Side-chain chemistry of a minibinder against a Pseudomonas TolC family protein

A binder to this site on a TolC family protein from Pseudomonas must accommodate two kinds of chemistry. Much of the largely helical surface is aliphatic or aromatic and invites burial, but it also carries glutamates, glutamines and arginines, which are costly to strip of water unless given polar partners. The starting design, a minibinder of 73 residues, lays two helices against this mixed surface.

Target sequence: MRRCRMRMGTAAAEAALASYEQEGLLPLEESANAFSDYGKRQERLVSLVRQSEASRAAAQQAAIRYREGTTDFLVLLDAEREQLSAEDAQAQAEVELYRGIVAIYRSLGGGWQPSA

Starting binder sequence: MSEDERKSHKRLAKIIEKANKIAAAIVNEFIEYLEEQREKAGGKNDEEFKEFIDFLKQHLKENKEFVEKVKKL

Structure prediction before any mutation:
Amino acid sequence: MRRCRMRMGTAAAEAALASYEQEGLLPLEESANAFSDYGKRQERLVSLVRQSEASRAAAQQAAIRYREGTTDFLVLLDAEREQLSAEDAQAQAEVELYRGIVAIYRSLGGGWQPSA
Amino acid sequence: MSEDERKSHKRLAKIIEKANKIAAAIVNEFIEYLEEQREKAGGKNDEEFKEFIDFLKQHLKENKEFVEKVKKL
Repeated sequence: MRRCRMRMGTAAAEAALASYEQEGLLPLEESANAFSDYGKRQERLVSLVRQSEASRAAAQQAAIRYREGTTDFLVLLDAEREQLSAEDAQAQAEVELYRGIVAIYRSLGGGWQPSA
Repeated sequence: MSEDERKSHKRLAKIIEKANKIAAAIVNEFIEYLEEQREKAGGKNDEEFKEFIDFLKQHLKENKEFVEKVKKL
């Protein structure tokens, strides 16, 4: 396990140096793109958490108004459907954030395992 | 801010912090490897090693700053 981590890390560094010497900036560009994409995924997750909070609050208001008789059942169902959709989008963004970490790992040569 | 919003912000900060801890572990191990290879190279490609290491360290710094921003939300 330790040897696999070191071997793949060694291969990653050797590949990066060889590309850098031959083409100049290729490994740096790939890493820069991966880090930039990861940053965007972080920002998207923050935005979708905000959206999920807003849709949850809207569904809570719709439920209150339905119990008070000031809105109909279909309005409540629409609000709850929007809440579920927003929560699903948030869950997907959480997965995409971790996929962004995999992209960083791959941009650094890939195939090695970090220590714990 | 409602209690639900406070819990959601706390959960968000925990998710972002955990992800960035994993990313930082990956990047830090690679930095350590590059520093070892830079030392073994005896000066060959020293500027290229330095440039790549500095780039990686800058992204570690930016990720730490992002975690702090999220905690202040």

All structures and outcomes described here are computational predictions, judged at the interface, and none is measured. Each round mutates the baseline, meaning the best design so far, and is compared with it. Mutations always refer to binder residues.

Round 1. Asp4Glu lengthens an acidic side chain near the start of helix 1, where the aspartate hydrogen-bonds to target Gln60. The predicted effect on binding is essentially null, and the starting design remains the baseline. Glu4 gives up that bond and only grazes target Arg56, suggesting that this peripheral contact contributes little.

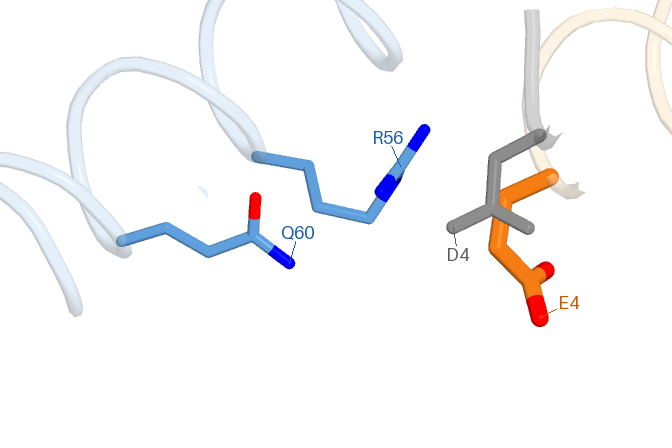
Asp4Glu beside target Arg56 and Gln60, with the old side chain gray, the new one orange and target residues blue. Each close-up shows one of several predicted models, with close polar atoms joined by dashes; the text counts only contacts that most of the models share.

Round 2. Lys18Arg+Asn20Leu alters helix 1, where Lys18 brushes target Tyr98 and Asn20 lies against target Tyr38 and hydrogen-bonds to it. The pair is expected to be severely detrimental to binding and is discarded. The variant cannot be placed reliably on the target, so its contacts are unknown. Leucine's inability to hydrogen-bond through its side chain is a plausible cause, although neither mutation is tested alone.

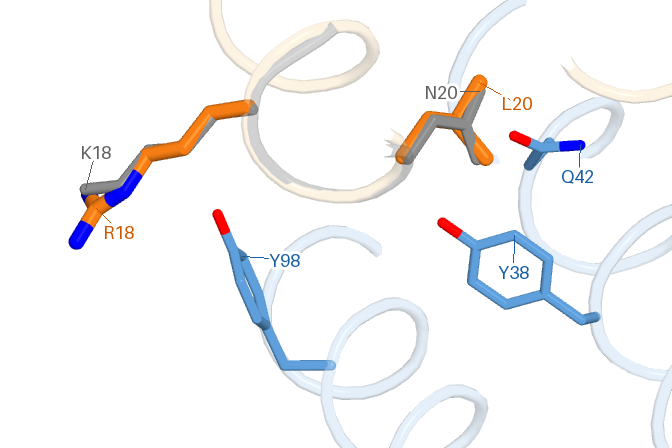
Lys18Arg+Asn20Leu laid onto the baseline pose, with target Tyr38, Gln42 and Tyr98.

Round 3. Arg11Lys+Phe52Lys replaces a helix 1 arginine that forms a salt bridge with target Glu94 and a helix 2 ring that rests on target Leu28. In the model the pair appears neutral, and the baseline stands. The pose shifts, and Lys11 finds no stable partner, while Lys52 lies along target Leu25 and Leu28 and hydrogen-bonds to the backbone of Leu25 and Leu26. Either the salt bridge is dispensable or the new contacts offset its loss.

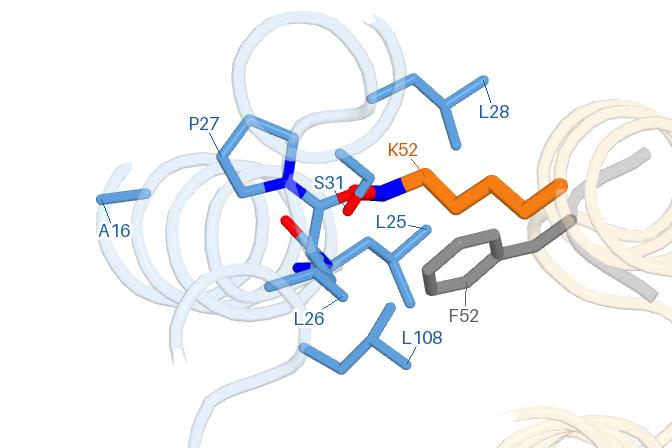
Phe52Lys among target residues including Leu25, Leu26 and Leu28.

Round 4. Phe30Tyr+Leu56Phe enlarges a residue on each helix, Phe30 touching target Ala13, Leu108 and Trp112, and Leu56 touching target Phe35. The computed verdict is no real difference, and neither is kept. In a shifted pose, Tyr30 trades Ala13 for target Leu26, and Phe56 adds target Leu28, Ser31 and Leu108. Losses elsewhere, including those at target Ser115, may cancel the extra packing.

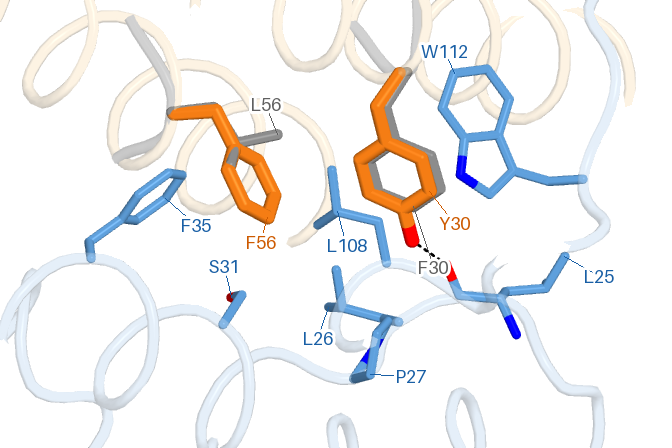
Phe30Tyr+Leu56Phe, with the old binder laid onto the new pose, near target Leu26, Phe35, Leu108 and Trp112.

Round 5. Leu56Ile+Phe66Met changes helix 2, where Leu56 meets target Phe35 and Phe66 covers target Gln42, Glu43 and Val46. The predicted effect is strongly unfavorable, and the pair is dropped. The binder shifts, with Ile56 still reaching Phe35 but Met66 retaining only Gln42. A flexible thioether probably cannot replace the broad aromatic face, though the lower helix propensity of isoleucine may also contribute.

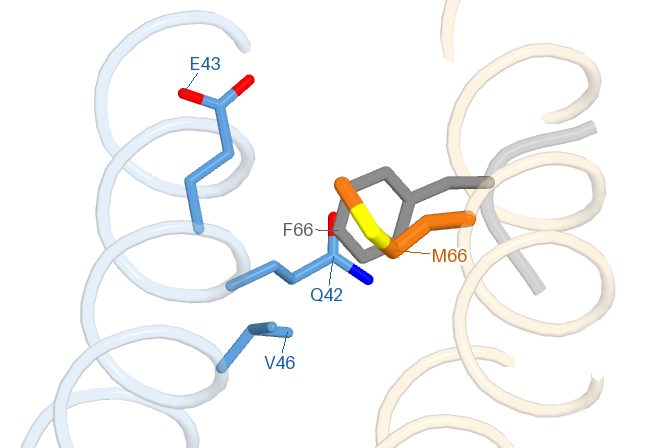
Phe66Met beside target Gln42, Glu43 and Val46.

Round 6. Phe30Val+Tyr33His shrinks two helix 1 residues. Phe30 contacts target Ala13, Leu108 and Trp112, while Tyr33 contacts target Thr10 and Ala13 and hydrogen-bonds to the Thr10 backbone. The pair is expected to be neutral for binding, leaving the baseline unchanged. Val30 keeps only Leu108 and His33 only Ala13, which suggests that this region does not depend on large rings.

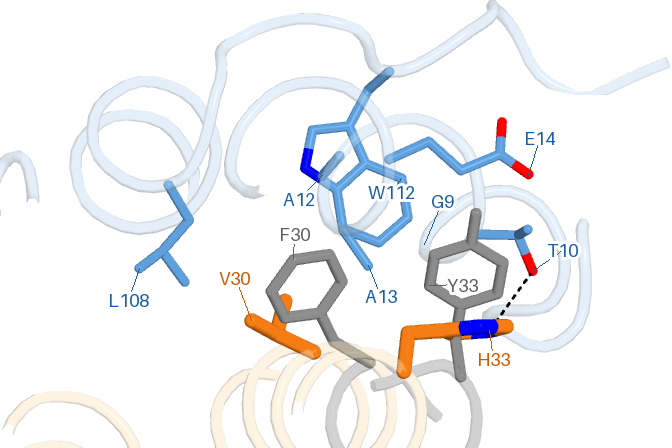
Phe30Val+Tyr33His near target Thr10, Ala13, Leu108 and Trp112.

Round 7. Glu51Gln removes the charge from a helix 2 residue that hydrogen-bonds to target Tyr20. Modelled binding appears unaffected, and the mutation is not retained. Gln51 makes no persistent contact with the target. The original bond may be worth little because water can satisfy the same groups.

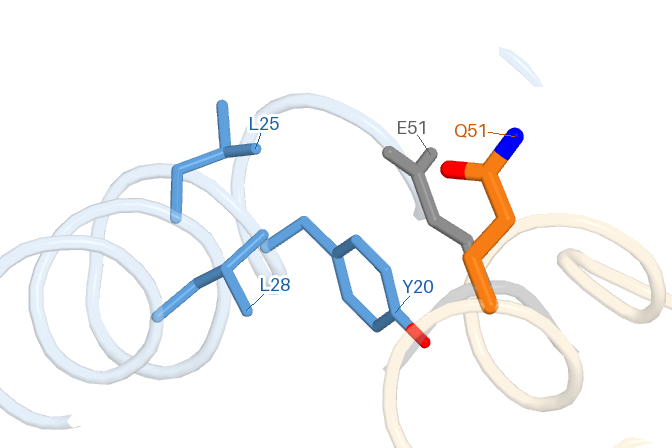
Glu51Gln with target Tyr20, Leu25 and Leu28.

Round 8. Glu29Ala+His59Gln involves both helices. Glu29 lies against target Trp112, Pro114 and Ser115, hydrogen-bonding to the serine's side chain and backbone, and His59 touches target Phe35. The computed verdict is better, and the pair becomes the baseline. Ala29 keeps Trp112 and Pro114, Gln59 keeps Phe35, and binder Asn63 gains a hydrogen bond to target Gln42 while binder Asp4 loses its bond to Gln60. Alanine may help by favoring the helix and removing a charge from a nonpolar patch, but the credit cannot be divided between the mutations.

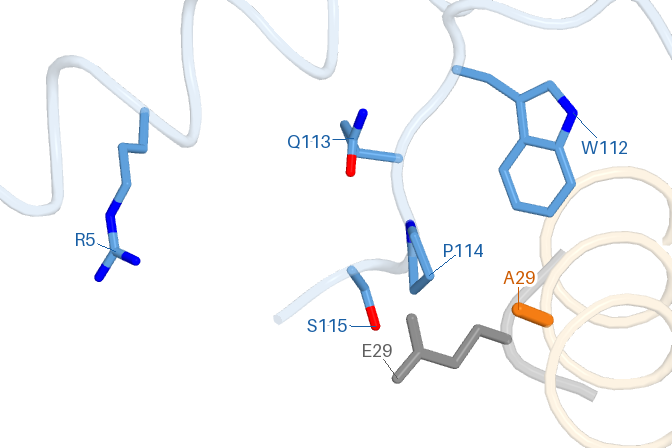
Glu29Ala near target Trp112, Pro114 and Ser115.

Round 9. Ile26Trp+Val70Trp places indole rings where Ile26, on helix 1, meets target Tyr105 and where Val70, on helix 2, skims target Val46. The predicted effect is strongly unfavorable, so the baseline holds. Trp26 reaches target Met6, Tyr105 and Trp112, Trp70 settles on Val46, and binder Ile16 loses target Gln42. These contacts do not explain so large a decline, although the bulky rings may strain the fit.

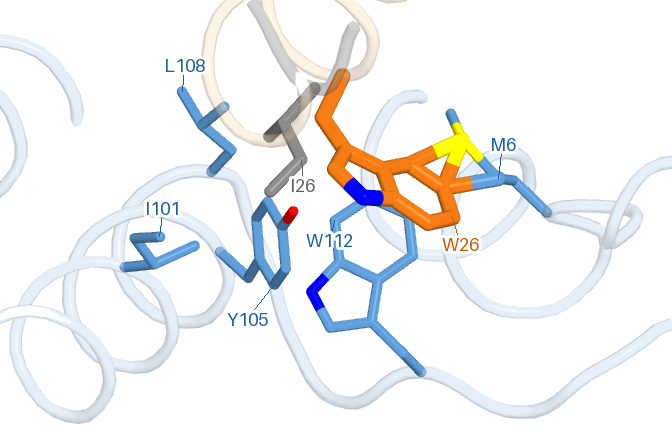
Ile26Trp among target residues including Met6, Tyr105 and Trp112.

Round 10. Phe49Tyr adds a hydroxyl to a helix 2 ring that rests on target Leu17. It is expected to be neutral relative to the baseline and is not adopted. Tyr49 leaves Leu17 and makes only glancing contact with target Glu21, so the original packing is probably of minor value.

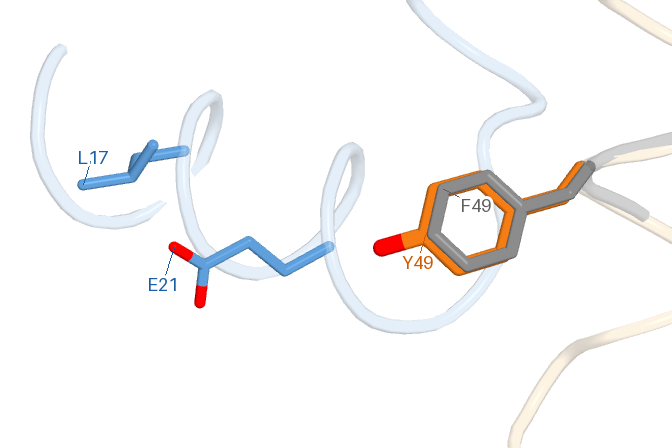
Phe49Tyr with target Leu17 and Glu21.

Round 11. Phe55Asp substitutes a carboxylate for a helix 2 ring seated among target Leu28, Ser31, Ala32 and Phe35. In the model it appears to compromise binding, and it is rejected. Asp55 has no lasting target contact, and neighboring binder Leu56 also loses Phe35. A short, charged side chain presumably cannot cover this largely nonpolar patch and would be expensive to bury there.

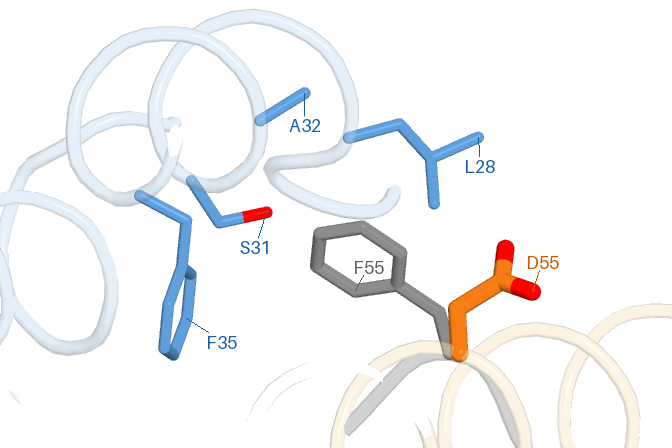
Phe55Asp with target Leu28, Ser31, Ala32 and Phe35.

Round 12. Asn45Lys+Phe52Asn changes a loop residue that just reaches target Glu21 and the helix 2 ring on target Leu28. The computed verdict is no appreciable difference, and the baseline stays. Lys45 likewise only brushes Glu21, forming no salt bridge, and Asn52 contacts target Leu26. As in round 3, position 52 seems able to do without an aromatic ring.

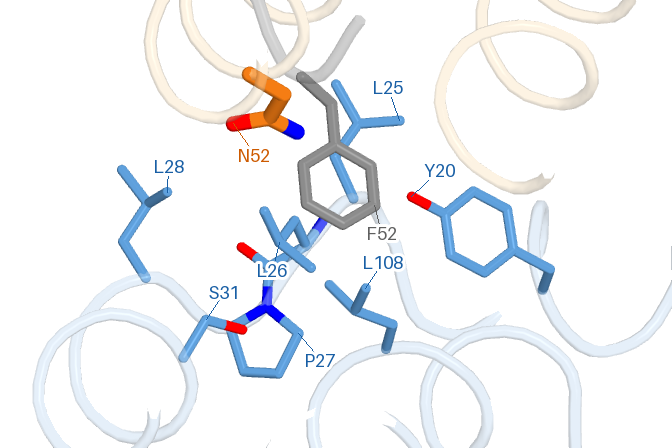
Phe52Asn near target Leu25, Leu26 and Leu28.

Round 13. Phe30Tyr+Phe52Tyr adds hydroxyls to Phe30, which now touches target Leu108 and Trp112, and Phe52, which touches target Leu28. The predicted effect is essentially null, and neither is carried forward. The rings keep their partners, while Tyr30 hydrogen-bonds to the Leu108 backbone and Tyr52 to target Ser31. The new bonds may only repay the cost of taking the hydroxyls out of water.

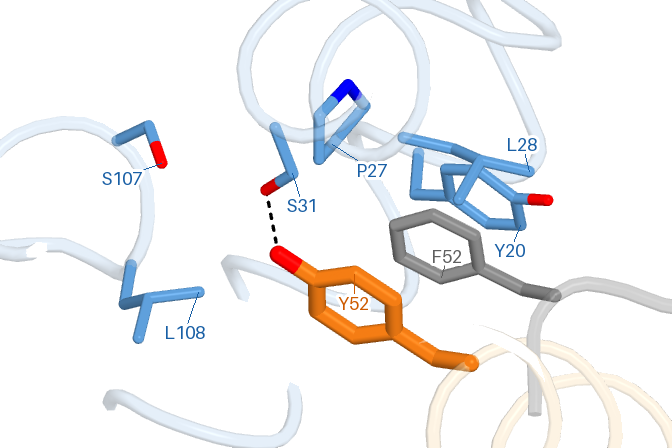
Phe52Tyr near target Leu28, Ser31 and Leu108.

Round 14. Ile16Leu+Phe66Asp alters residues that converge on target Gln42 from the two helices, with Phe66 also covering target Glu43 and Val46. The pair is expected to be detrimental to binding and is set aside. Leu16 maintains its contact, whereas Asp66 scarcely reaches Gln42 and loses the rest. Together with round 5, this points to a need for the ring at position 66, although neither round isolates it.

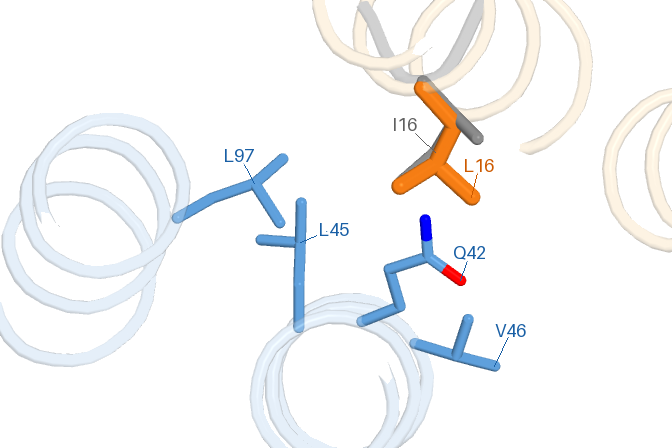
Ile16Leu with target Gln42, Leu45, Val46 and Leu97.

Round 15. Ile15His introduces an imidazole where the helix 1 isoleucine lies against target Glu94. It appears to compromise modelled binding severely and is not kept. His15 only grazes target Glu94 and Tyr98, the pose shifts, and binder Arg11 comes close to the like-charged target Arg56. Isoleucine probably supplies a nonpolar shape that helps seat the helix and that a flat, polar ring cannot reproduce.

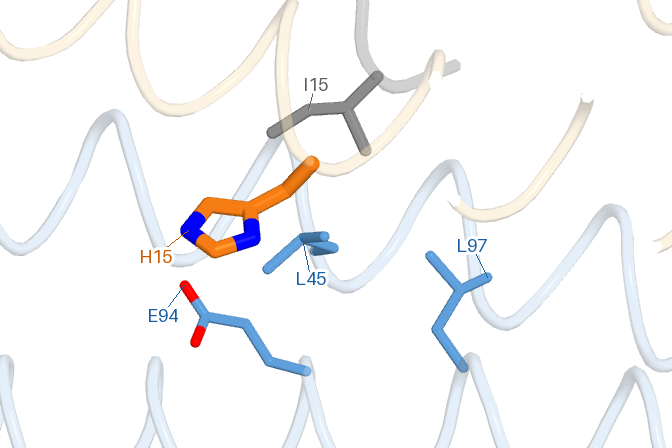
Ile15His with target Leu45, Glu94 and Leu97.

Round 16. His9Arg changes a helix 1 residue that, in the current baseline, makes only marginal contact with target Glu53. The computed verdict is better, and the mutation joins the baseline. In a shifted pose, Arg9 lies against Glu53 and forms a salt bridge with it, and binder Asp4 regains its hydrogen bond to target Gln60. The longer reach and positive charge probably suit the glutamate well enough to outweigh repulsion from nearby target Arg50.

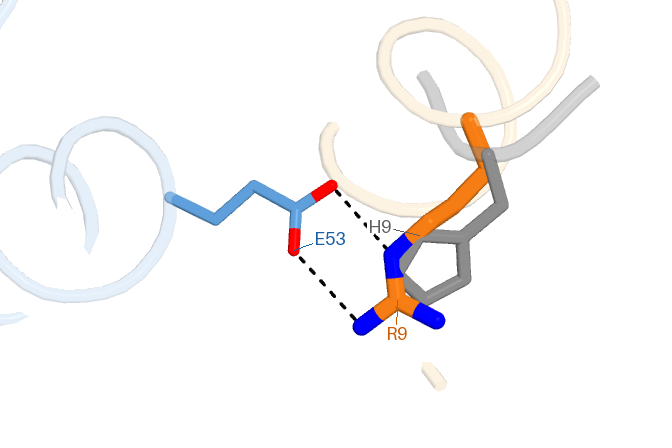
His9Arg beside target Glu53.

Round 17. Ser8Trp+Arg11His replaces two helix 1 residues, Ser8 hydrogen-bonding to target Glu53 and Arg11 pairing with target Glu94. The predicted effect is unfavorable, and the pair is discarded. The pose shifts, Trp8 leans on target Val49 and Glu53 without the hydrogen bond, and His11 has no consistent partner. Since round 3 loses the same salt bridge without evident cost, the tryptophan is the likelier cause, but this remains an inference.

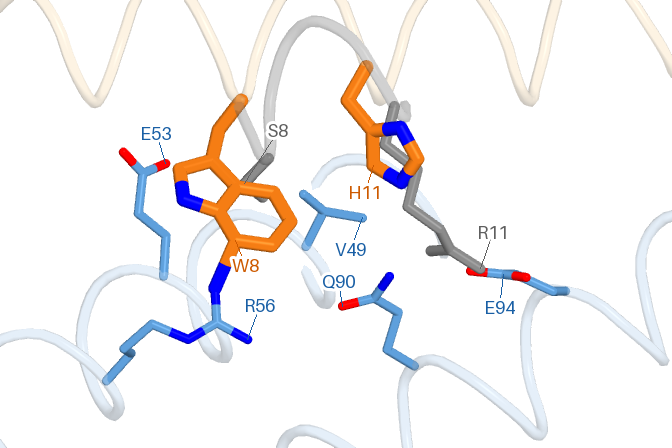
Ser8Trp+Arg11His near target Val49, Glu53 and Glu94.

Round 18. Gln59Lys puts a charge on the helix 2 residue that lies against target Phe35. It is expected to be neutral for binding, and glutamine stays. Lys59 preserves the contact, as histidine and glutamine do, suggesting that Phe35 needs some side-chain surface here but no particular polar group.

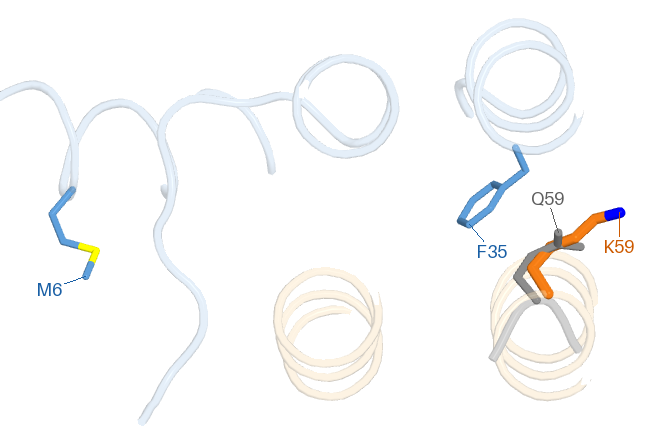
Gln59Lys with target Met6 and Phe35.

The best design overall is the baseline established in round 16, carrying His9Arg+Glu29Ala+His59Gln. It is predicted to bind far better than the starting design, and its interface is modelled with confidence.

Final binder sequence: MSEDERKSRKRLAKIIEKANKIAAAIVNAFIEYLEEQREKAGGKNDEEFKEFIDFLKQQLKENKEFVEKVKKL

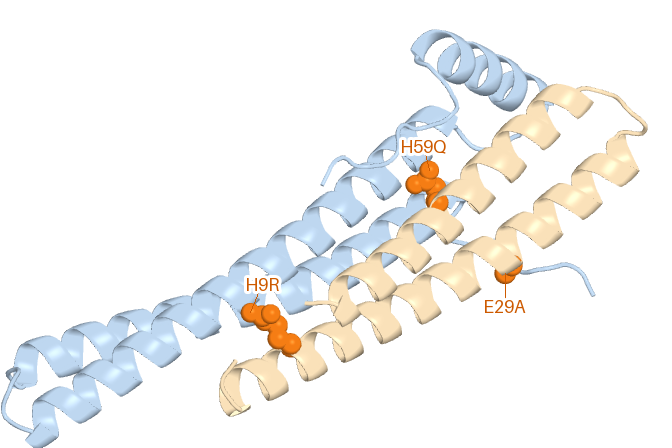
The final complex, with the target pale blue, the binder pale orange and the side chains that differ from the start as orange spheres.

The predictions favor a closely fitted nonpolar core supported by specific polar contacts. Single mutations give the clearest evidence for an aliphatic residue at binder position 15, against target Glu94, and a large hydrophobic one at 55, against target Leu28 and Phe35. Paired mutations suggest, less firmly, keeping the ring at 66, the hydrogen-bonding amide at 20, a small polar residue at 8 and moderate size at 26 and 70. Binder Leu12, Ala19, Ile22 and Val27 also line the interface but are untested.

Predicted gains come from arginine at 9, facing target Glu53, and from alanine at 29 together with glutamine at 59. Binder positions 4, 30, 33, 45, 49, 51 and 52 appear tolerant, and added hydrogen bonds at 30 and 52 bring no evident benefit. The predictions argue against polar or charged replacements at the hydrophobic anchors, and against adding bulk simply to touch more of the target.